# Reading a nanobody interface, mutation by mutation

The starting design is a nanobody that lies along a strand of its target and reaches onto the target's helices. That target is a putative transcriptional regulator from Actinomycetota, possibly a single domain of it. All complexes here are models, and the binding outcomes drawn from them are predictions, not measurements.

Target: MAKRMWTIRTGGDLGASVAEIRQLSGHTQAQLADEAAISRDYLAKLESGRSTKVLEHLLRLLRRMGATITVSFEEPDGTP

Starting nanobody: QVQLQESGGGLVQSGGSLRLSCAASRNLSKDFVVGWYRQAPGNQRELVASITYGGLTSYVDSVKGRFTISRDIAENTVYLQMNSLNPEDTAVYYCKGYPLYVDGSPNYWGKGTQVTVSS

Co-folded model of the target and the binder:
């Protein structure tokens, strides 16, 4: 199994990583939204880059302190 | 329809560097990810690195710190800078464009470029 890592700079990056990981794990937006108890429309907005001031401030604070923010995911071998 | 064309492969000694290029025949939509994949003989094709239109990058852990993916949006080109190469990096490297948010949209593959790392 290969471990894949995304470097997150913004709330938009976080949303895009959710979209990619969702596709890698074989979920539709509707399926993931159901599992997370949110609407599909709200999930779509999150994945496309919707963010909040709180999230952006937290990300900025961590980056200014020199932190590297990553998301990691173990994907199945041979994924094209 | 989009055509992807890889270049920059070749033979290099262990510890060396190569830079691969993936040129698209036209701009991919903002919803597409461009990824580099590789396939060694007898193995399945595996992701190496990817980059979104917005600049989000990912790497498999075996290449992190050695490989860097980047893009030039104006030239419709994505690059893979490969440093500190070792024989285990030997493979055919493929460029892939795939949709980020929509299942069922077409994927685009290049024809591949051979990278061979000698000891």
């Amino acid at each position: 199994m290969a471990k894949r890592m995304w470097t997150i700079r913004t709330g938009g990056d976080l949303g895009a990583s959710v979209a990619e990981i969702r596709q890698l794990s074989g979920h539709t937006q509707a399926q993931l939204a159901d599992e997370a108890a949110i609407s599909r429309d709200y999930l779509a907005k999150l994945e496309s880059g919707r963010s909040t001031k709180v999230l952006e401030h937290l990300l900025r604070l961590l980056r200014r302190m020199g932190a590297t923010i990553t998301v990691s995911f173990e994907e199945p071998d041979g994924t094209p | 329809q989009v055509q992807l064309q890889e270049s920059g492969g070749g033979l290099v000694q262990s510890g060396g560097s190569l830079r691969l290029s993936c040129a698209a025949s036209r701009n991919l939509s903002k919803d597409f990810v461009v990824g580099w994949y590789r396939q060694a003989p007898g193995n399945q094709r595996e992701l190496v690195a990817s980059i979104t239109y917005g600049g989000l990058t990912s790497y498999v852990d075996s290449v992190k710190g050695r490989f860097t993916i980047s893009r030039d949006i104006a030239e419709n080109t994505v690059y893979l800078q490969m440093n500190s190469l070792n024989p285990e990096d030997t493979a055919v490297y493929y460029c892939k464009g795939y949709p980020l948010y929509v299942d069922g949209s077409p994927n685009y593959w290049g024809k591949g470029t051979q990278v061979t790392v000698s000891s």

Numbering runs sequentially along each chain, not by an antibody scheme. Binder Thr57, Tyr59 and Asp61 pair backbone to backbone with target Thr7, Met5 and Lys3. In CDR3, binder Leu100 and Tyr101 rest on the helical surface around target Ala19.

Every mutation is in the binder. Each mutant is compared with the template, the best design so far.

## S50N+P99G+Y101N

Problem: How does the starting design respond to these mutations in CDR2 and CDR3?

Solution: They are predicted to be strongly deleterious, leaving the binding mode uncertain. Ser50 had hydrogen-bonded to target Arg4, and Tyr101 had covered target Ala19, Glu47 and Ser48. Losing the ring or loosening the loop with glycine could each contribute.

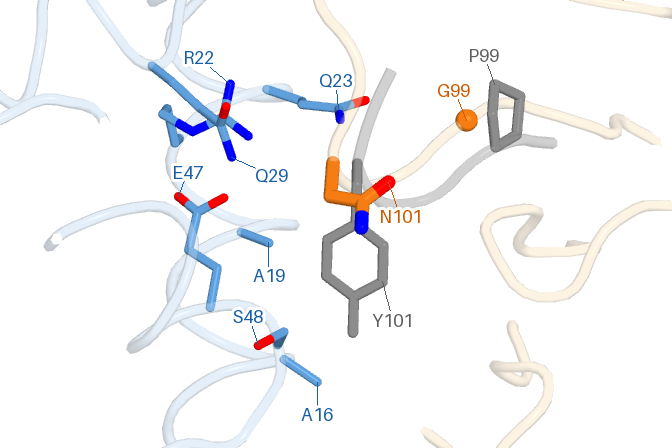
Y101N and P99G near target Ala19, Gln23 and Glu47, with old side chains gray, new ones orange and target residues blue. The close-ups each come from a single predicted structure, whose polar contacts are dashed; the text counts only contacts that most of the models share.

## L100Y

Problem: What happens when CDR3's Leu100 becomes aromatic?

Solution: The mutation is computed to be unfavorable, with no reliable placement of the binder. Leucine nestles against target Ala16, Ala19 and Glu20 while its backbone bonds to Gln23. A long, flat tyrosine may fit that surface poorly.

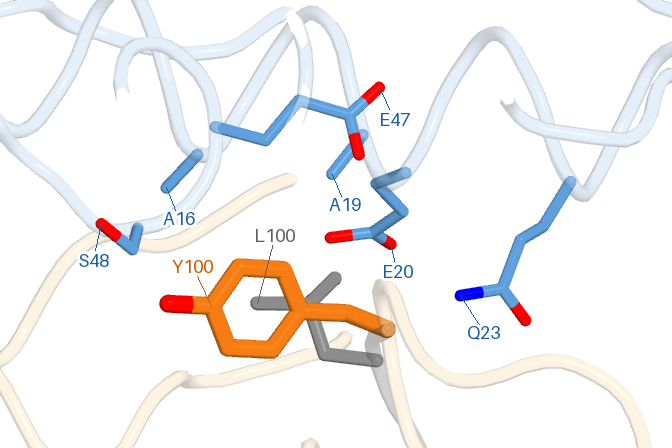
L100Y beside target Ala16, Ala19, Glu20 and Gln23.

## Y98F

Problem: Does the hydroxyl of Tyr98 in CDR3 matter?

Solution: Removing it is predicted to be neutral, and the template stays. The hydrogen bond to target Glu20 disappears, and phenylalanine only grazes target Gln23. That bond apparently adds little, perhaps because water is an equally good partner.

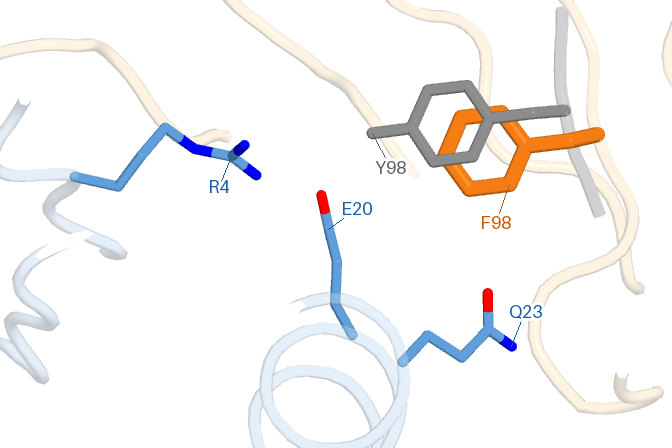
Y98F with target Glu20 and Gln23.

## G54Q+S58D+Y59K

Problem: What do glutamine, aspartate and lysine do together in CDR2?

Solution: The calculation strongly disfavors them and yields no dependable complex. Gly54 and Tyr59 had made backbone bonds to target Arg9 and Met5, while Ser58 lay against target Arg4 and Trp6. Strand pairing may suffer, though no single culprit emerges.

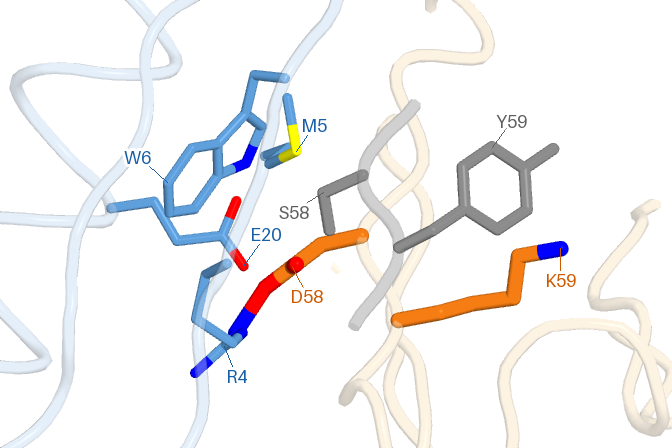
S58D and Y59K along target Arg4, Met5 and Trp6.

## S58M+P99E+V102I

Problem: How does methionine in CDR2 fare alongside these CDR3 mutations?

Solution: The combination is predicted to be beneficial and becomes the template. Met58 still lies against target Arg4 and Trp6, although positions 58 and 50 both lose their hydrogen bonds to Arg4. Positions 99 and 102 still only brush target Gln23. Methionine plausibly covers the tryptophan and arginine's hydrocarbon stem better, but this mutant cannot apportion credit.

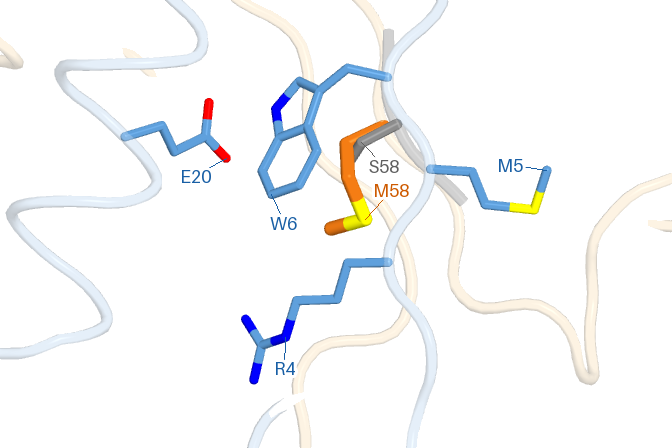
S58M beside target Arg4 and Trp6.

## V33N+T52R+E99T

Problem: What follows from mutating all three CDRs at once?

Solution: This mutant is computed to be unfavorable. Arg52 meets target Ala16 and forms a salt bridge with Glu20, which Thr52 scarcely reached, while positions 33 and 99 lose their faint contacts. Meanwhile, Leu100 leaves target Ala16 and Ala19, and Tyr101 leaves Ala19. The salt bridge seemingly cannot repay that lost packing.

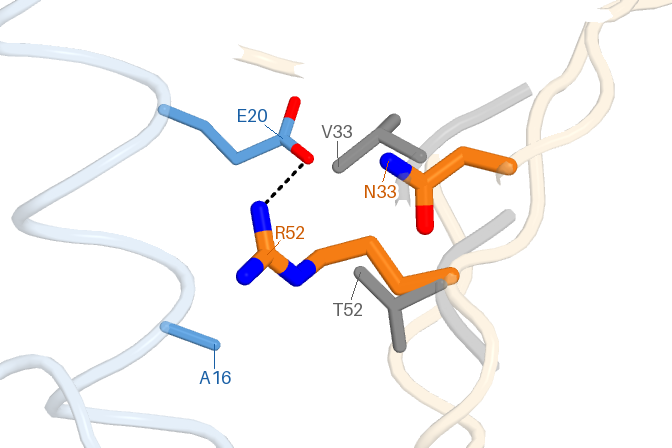
T52R and V33N with target Ala16 and Glu20.

## G55Y+L100V+Y101M

Problem: Suppose CDR2 gains a ring while CDR3 loses one?

Solution: The result is predicted to be strongly deleterious, and the binder's position becomes doubtful. Both residues covering target Ala19 are replaced, and tyrosine supplants a glycine at the edge of target Arg9. Poorer helix coverage or loop strain could be responsible.

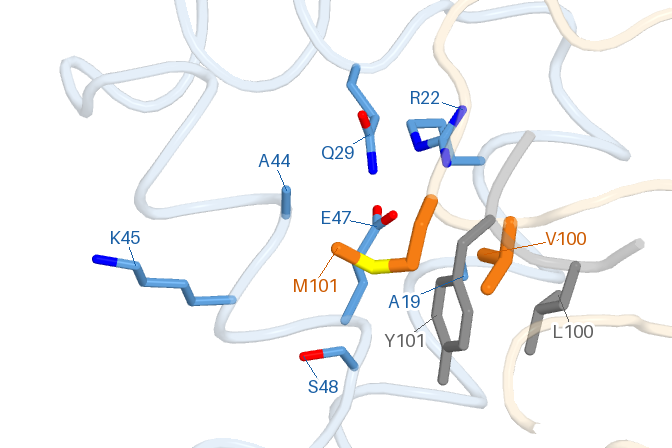
L100V and Y101M near target Ala19, Glu47 and Ser48.

## S50G+G55M+Y59L

Problem: How does CDR2 respond when one glycine arrives and another leaves?

Solution: The mutant is heavily disfavored by the calculation, with no settled binding mode. Ser50, which in this template bonds to target Glu20, loses its hydroxyl. The mutations near target Arg9 and Met5 may also disturb the paired strand.

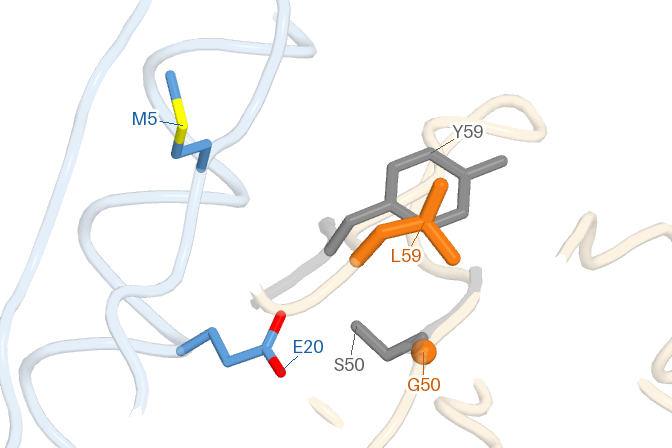
Y59L and S50G with target Met5 and Glu20.

## Y101W

Problem: What does a larger ring do at CDR3 position 101?

Solution: Tryptophan is predicted to be deleterious. It keeps the hydrogen bond to target Glu47's backbone and the contacts with Glu47 and Ser48, but loses Ala19. Far away, binder Asp61 stops resting against target Lys3, suggesting that the bulk shifts the binder.

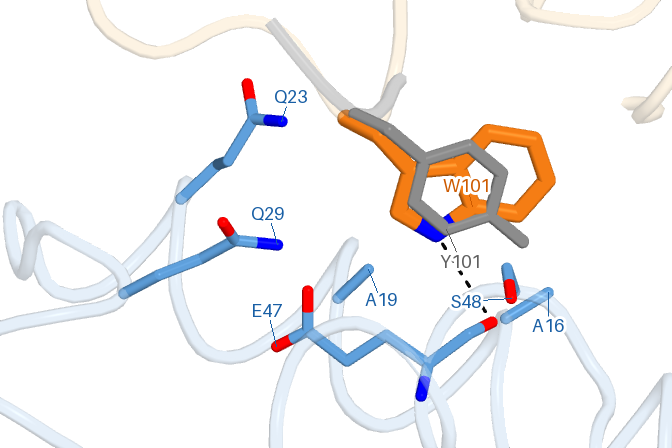
Y101W among target Ala19, Glu47 and Ser48.

## S50R+G55W+Y98S

Problem: What if two CDR2 residues grow while one in CDR3 shrinks?

Solution: This is computed to be highly unfavorable, and no trustworthy arrangement emerges. Arginine replaces the serine bonded to target Glu20, tryptophan replaces the glycine near Arg9, and the ring skirting Gln23 goes. Crowding is plausible, but the effects cannot be separated.

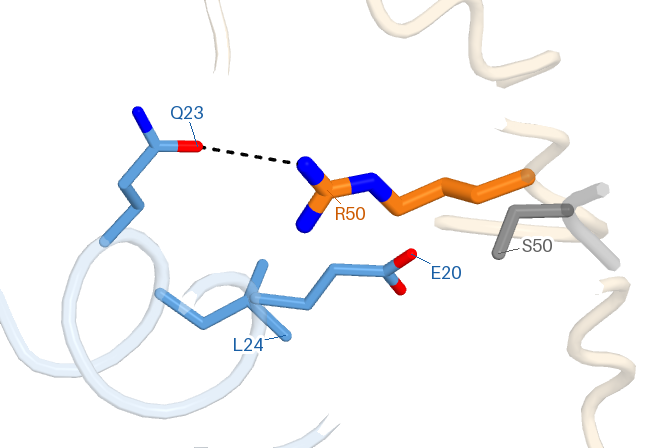
S50R near target Glu20, Gln23 and Leu24.

## L56V

Problem: Does one carbon fewer matter at CDR2 position 56?

Solution: The calculation strongly disfavors valine and cannot place the binder reliably. Leu56 spans target Trp6 on the strand and Asp13, Ala16 and Ser17 on the helix. Valine is also hydrophobic, but shorter and branched nearer the backbone, so shape probably matters here.

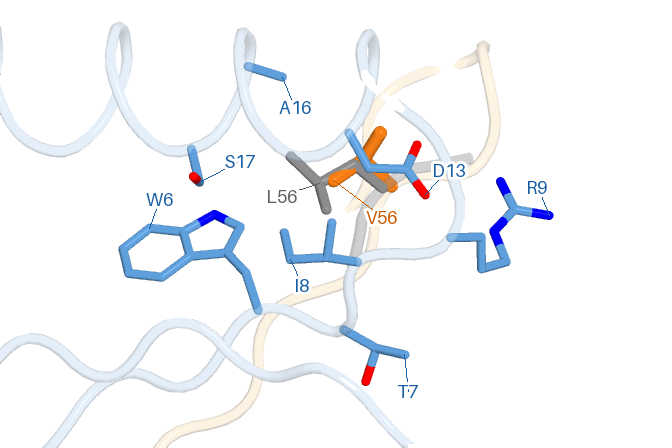
L56V among target Trp6, Asp13, Ala16 and Ser17.

## G54K+Y98F+L100F

Problem: How do paired phenylalanines in CDR3 fare with lysine in CDR2?

Solution: They are predicted to be severely deleterious, leaving the complex ill-defined. Since Y98F alone was neutral earlier, suspicion falls on the others. Lysine replaces a glycine bonded to the likewise positive target Arg9, and another ring replaces the leucine on target Ala16 and Ala19.

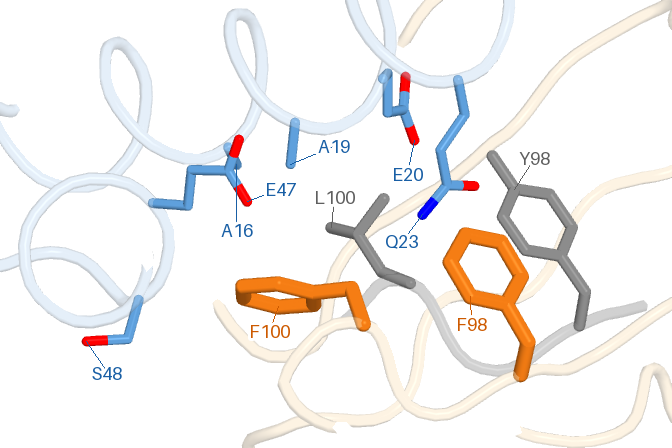
L100F and Y98F near target Ala16, Ala19, Glu20 and Gln23.

## D31N+Y98F+G104D

Problem: What happens when Y98F accompanies mutations in CDR1 and further along CDR3?

Solution: This mutant is computed to be favorable and is carried forward as the template. Phe98 settles against target Gln23, and Glu99's backbone bonds to that residue. Tyr101 gains target Ala16 but loses its bond to Glu47's backbone. Positions 31 and 104 make no lasting target contact before or after, so CDR3 may simply sit differently, with no one mutation demonstrably responsible.

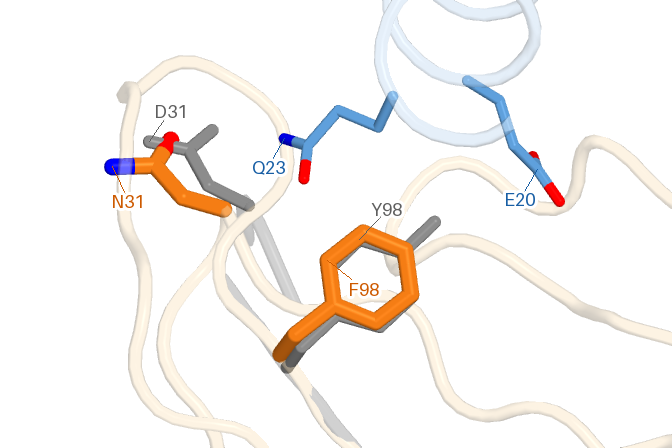
Y98F and D31N with target Glu20 and Gln23.

## N107H

Problem: What does histidine do near the end of CDR3?

Solution: It is favored by the calculation and joins the template. Neither asparagine nor histidine steadily touches the target, so local contacts do not explain this. Elsewhere, framework Leu47 and Val60 close against target Arg4, with Leu47 adding a backbone hydrogen bond, while Glu99 loses its bond to target Gln23.

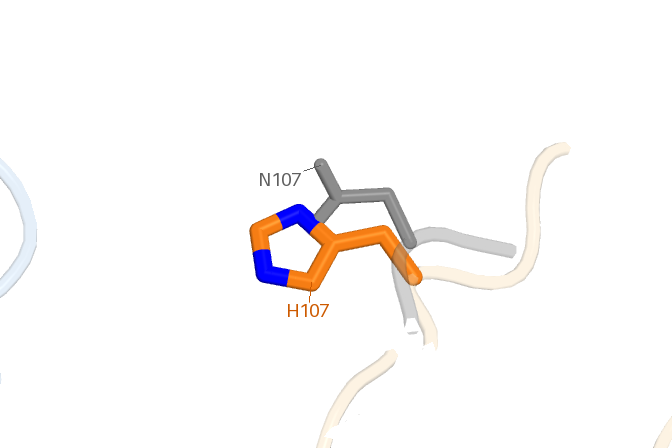
N107H, with no target residue close enough to be drawn.

## M58R

Problem: How does a long, charged side chain fare at CDR2 position 58?

Solution: Arginine is predicted to be strongly deleterious, and its binding geometry is uncertain. Met58 lies across target Arg4, Met5 and Trp6. Arginine would likely bring positive charge beside Arg4 and onto a surface better suited to a nonpolar partner.

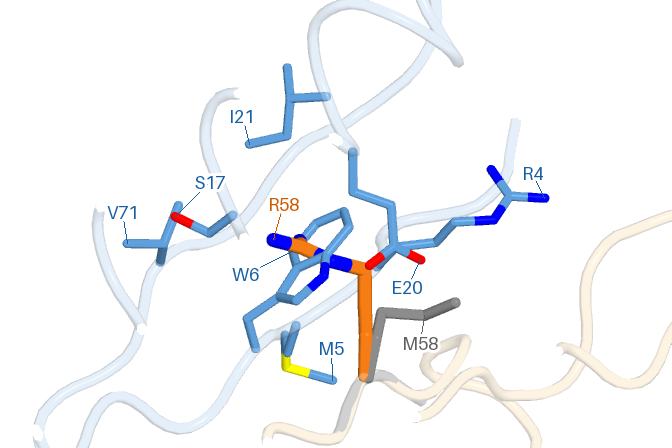
M58R laid onto the earlier design's pose, near target Arg4, Met5 and Trp6.

## M58S

Problem: And if position 58 returns to serine?

Solution: The reversion is computed to be highly unfavorable. Ser58 and Ser50 regain hydrogen bonds to target Arg4, but position 58 loses target Met5, and the backbone bonds from Leu47 to target Arg4 and Thr57 to target Thr7 vanish. This isolates methionine's value in the template: its nonpolar bulk appears to keep the strands seated.

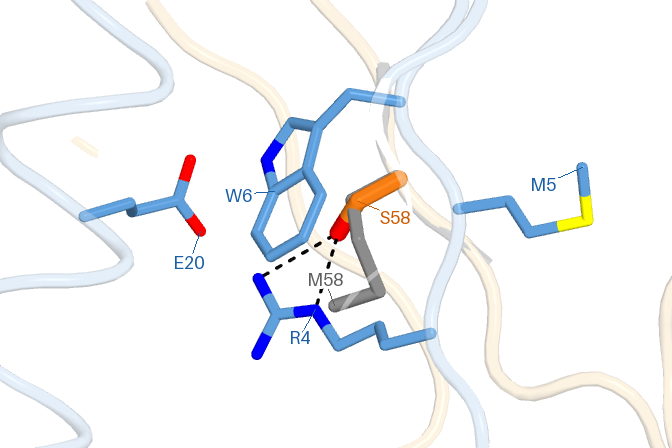
M58S beside target Arg4, Met5 and Trp6.

## S50R

Problem: What does arginine do on its own at CDR2 position 50?

Solution: It is strongly disfavored by the calculation, with no convincing docked arrangement. Serine hydrogen-bonds to target Glu20, and arginine could in principle form a salt bridge there. The site probably lacks room, whatever the charge.

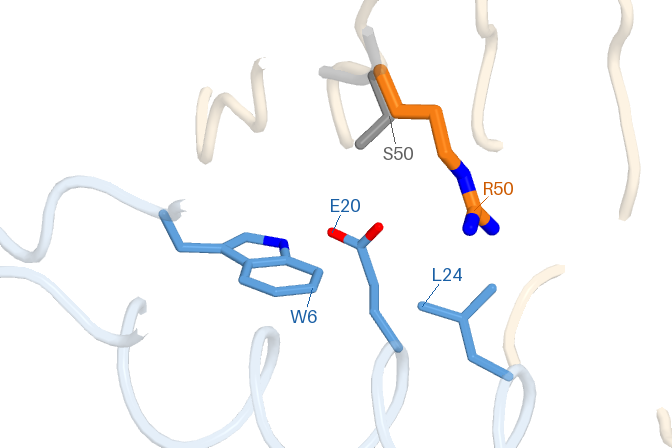
S50R among target Trp6, Glu20 and Leu24.

## S50D+L56F+F98Q

Problem: What if an aromatic ring moves from CDR3 to CDR2, and Ser50 turns acidic?

Solution: The mutant is predicted to be severely deleterious, and its orientation is unresolved. Aspartate may repel target Glu20, phenylalanine may misfit Leu56's niche by target Trp6, and glutamine removes the ring on target Gln23. Any could contribute.

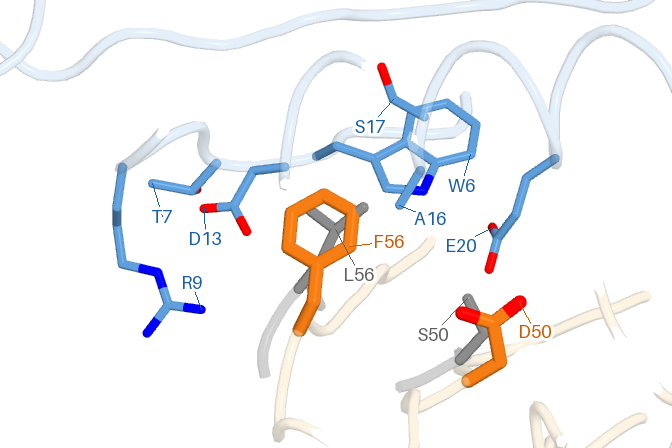
L56F and S50D near target Trp6, Ala16, Ser17 and Glu20.

## Y59V

Problem: Does side-chain identity matter at CDR2 position 59?

Solution: Valine is computed to be unfavorable. The backbone pairing with target Met5 survives, and Asp61 gains a bond to target Lys3's backbone, but Leu47 and Val60 lose their hold on target Arg4. Tyrosine may support the neighboring framework.

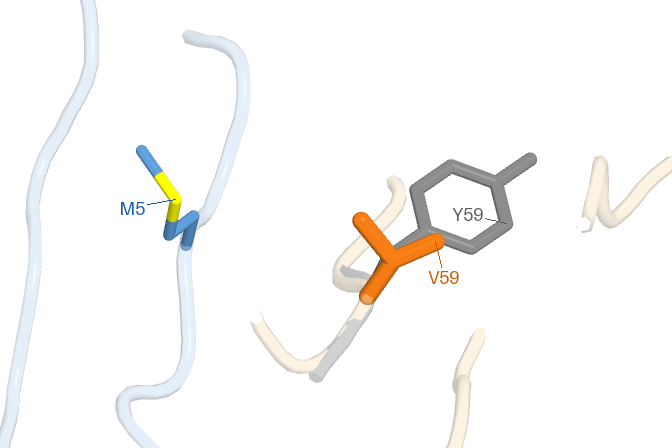
Y59V beside target Met5.

## What this target wants

The best design carries D31N+S58M+Y98F+P99E+V102I+G104D+N107H. It is predicted to be far more favorable than the start, with a confidently modeled interface.

Final nanobody: QVQLQESGGGLVQSGGSLRLSCAASRNLSKNFVVGWYRQAPGNQRELVASITYGGLTMYVDSVKGRFTISRDIAENTVYLQMNSLNPEDTAVYYCKGFELYIDDSPHYWGKGTQVTVSS

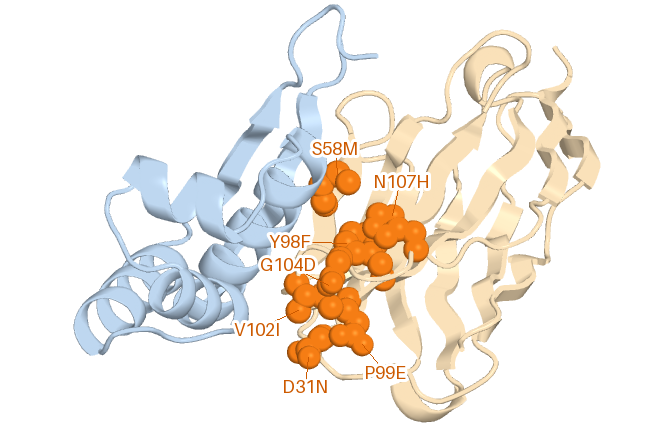
The whole final complex, with the target pale blue, the binder pale orange and side chains that differ from the start as orange spheres.

Along the target's strand, the predictions favor backbone pairing through binder Thr57, Tyr59 and Asp61, with Gly54 bonding to target Arg9. They favor nonpolar side chains of the right shape: Leu56 between strand and helix, Met58 across target Arg4 to Trp6, and Leu47 and Val60 against Arg4. Position 59 prefers tyrosine to valine, and small, polar Ser50 suits target Glu20.

On the helices, they favor binder Leu100 and Tyr101 over target Ala16 and Ala19. In the final model, binder Phe98 rests on target Gln23, and Asp103 forms a salt bridge with target Arg22.

They disfavor arginine at binder positions 50 and 58, shorter side chains at 56 and 58, and bulkier ones at 100 and 101. Replacing Gly54 or Gly55 also fares badly, though only in combinations. Above all, the predictions warn against gaining a hydrogen bond or salt bridge at the cost of packing or strand pairing.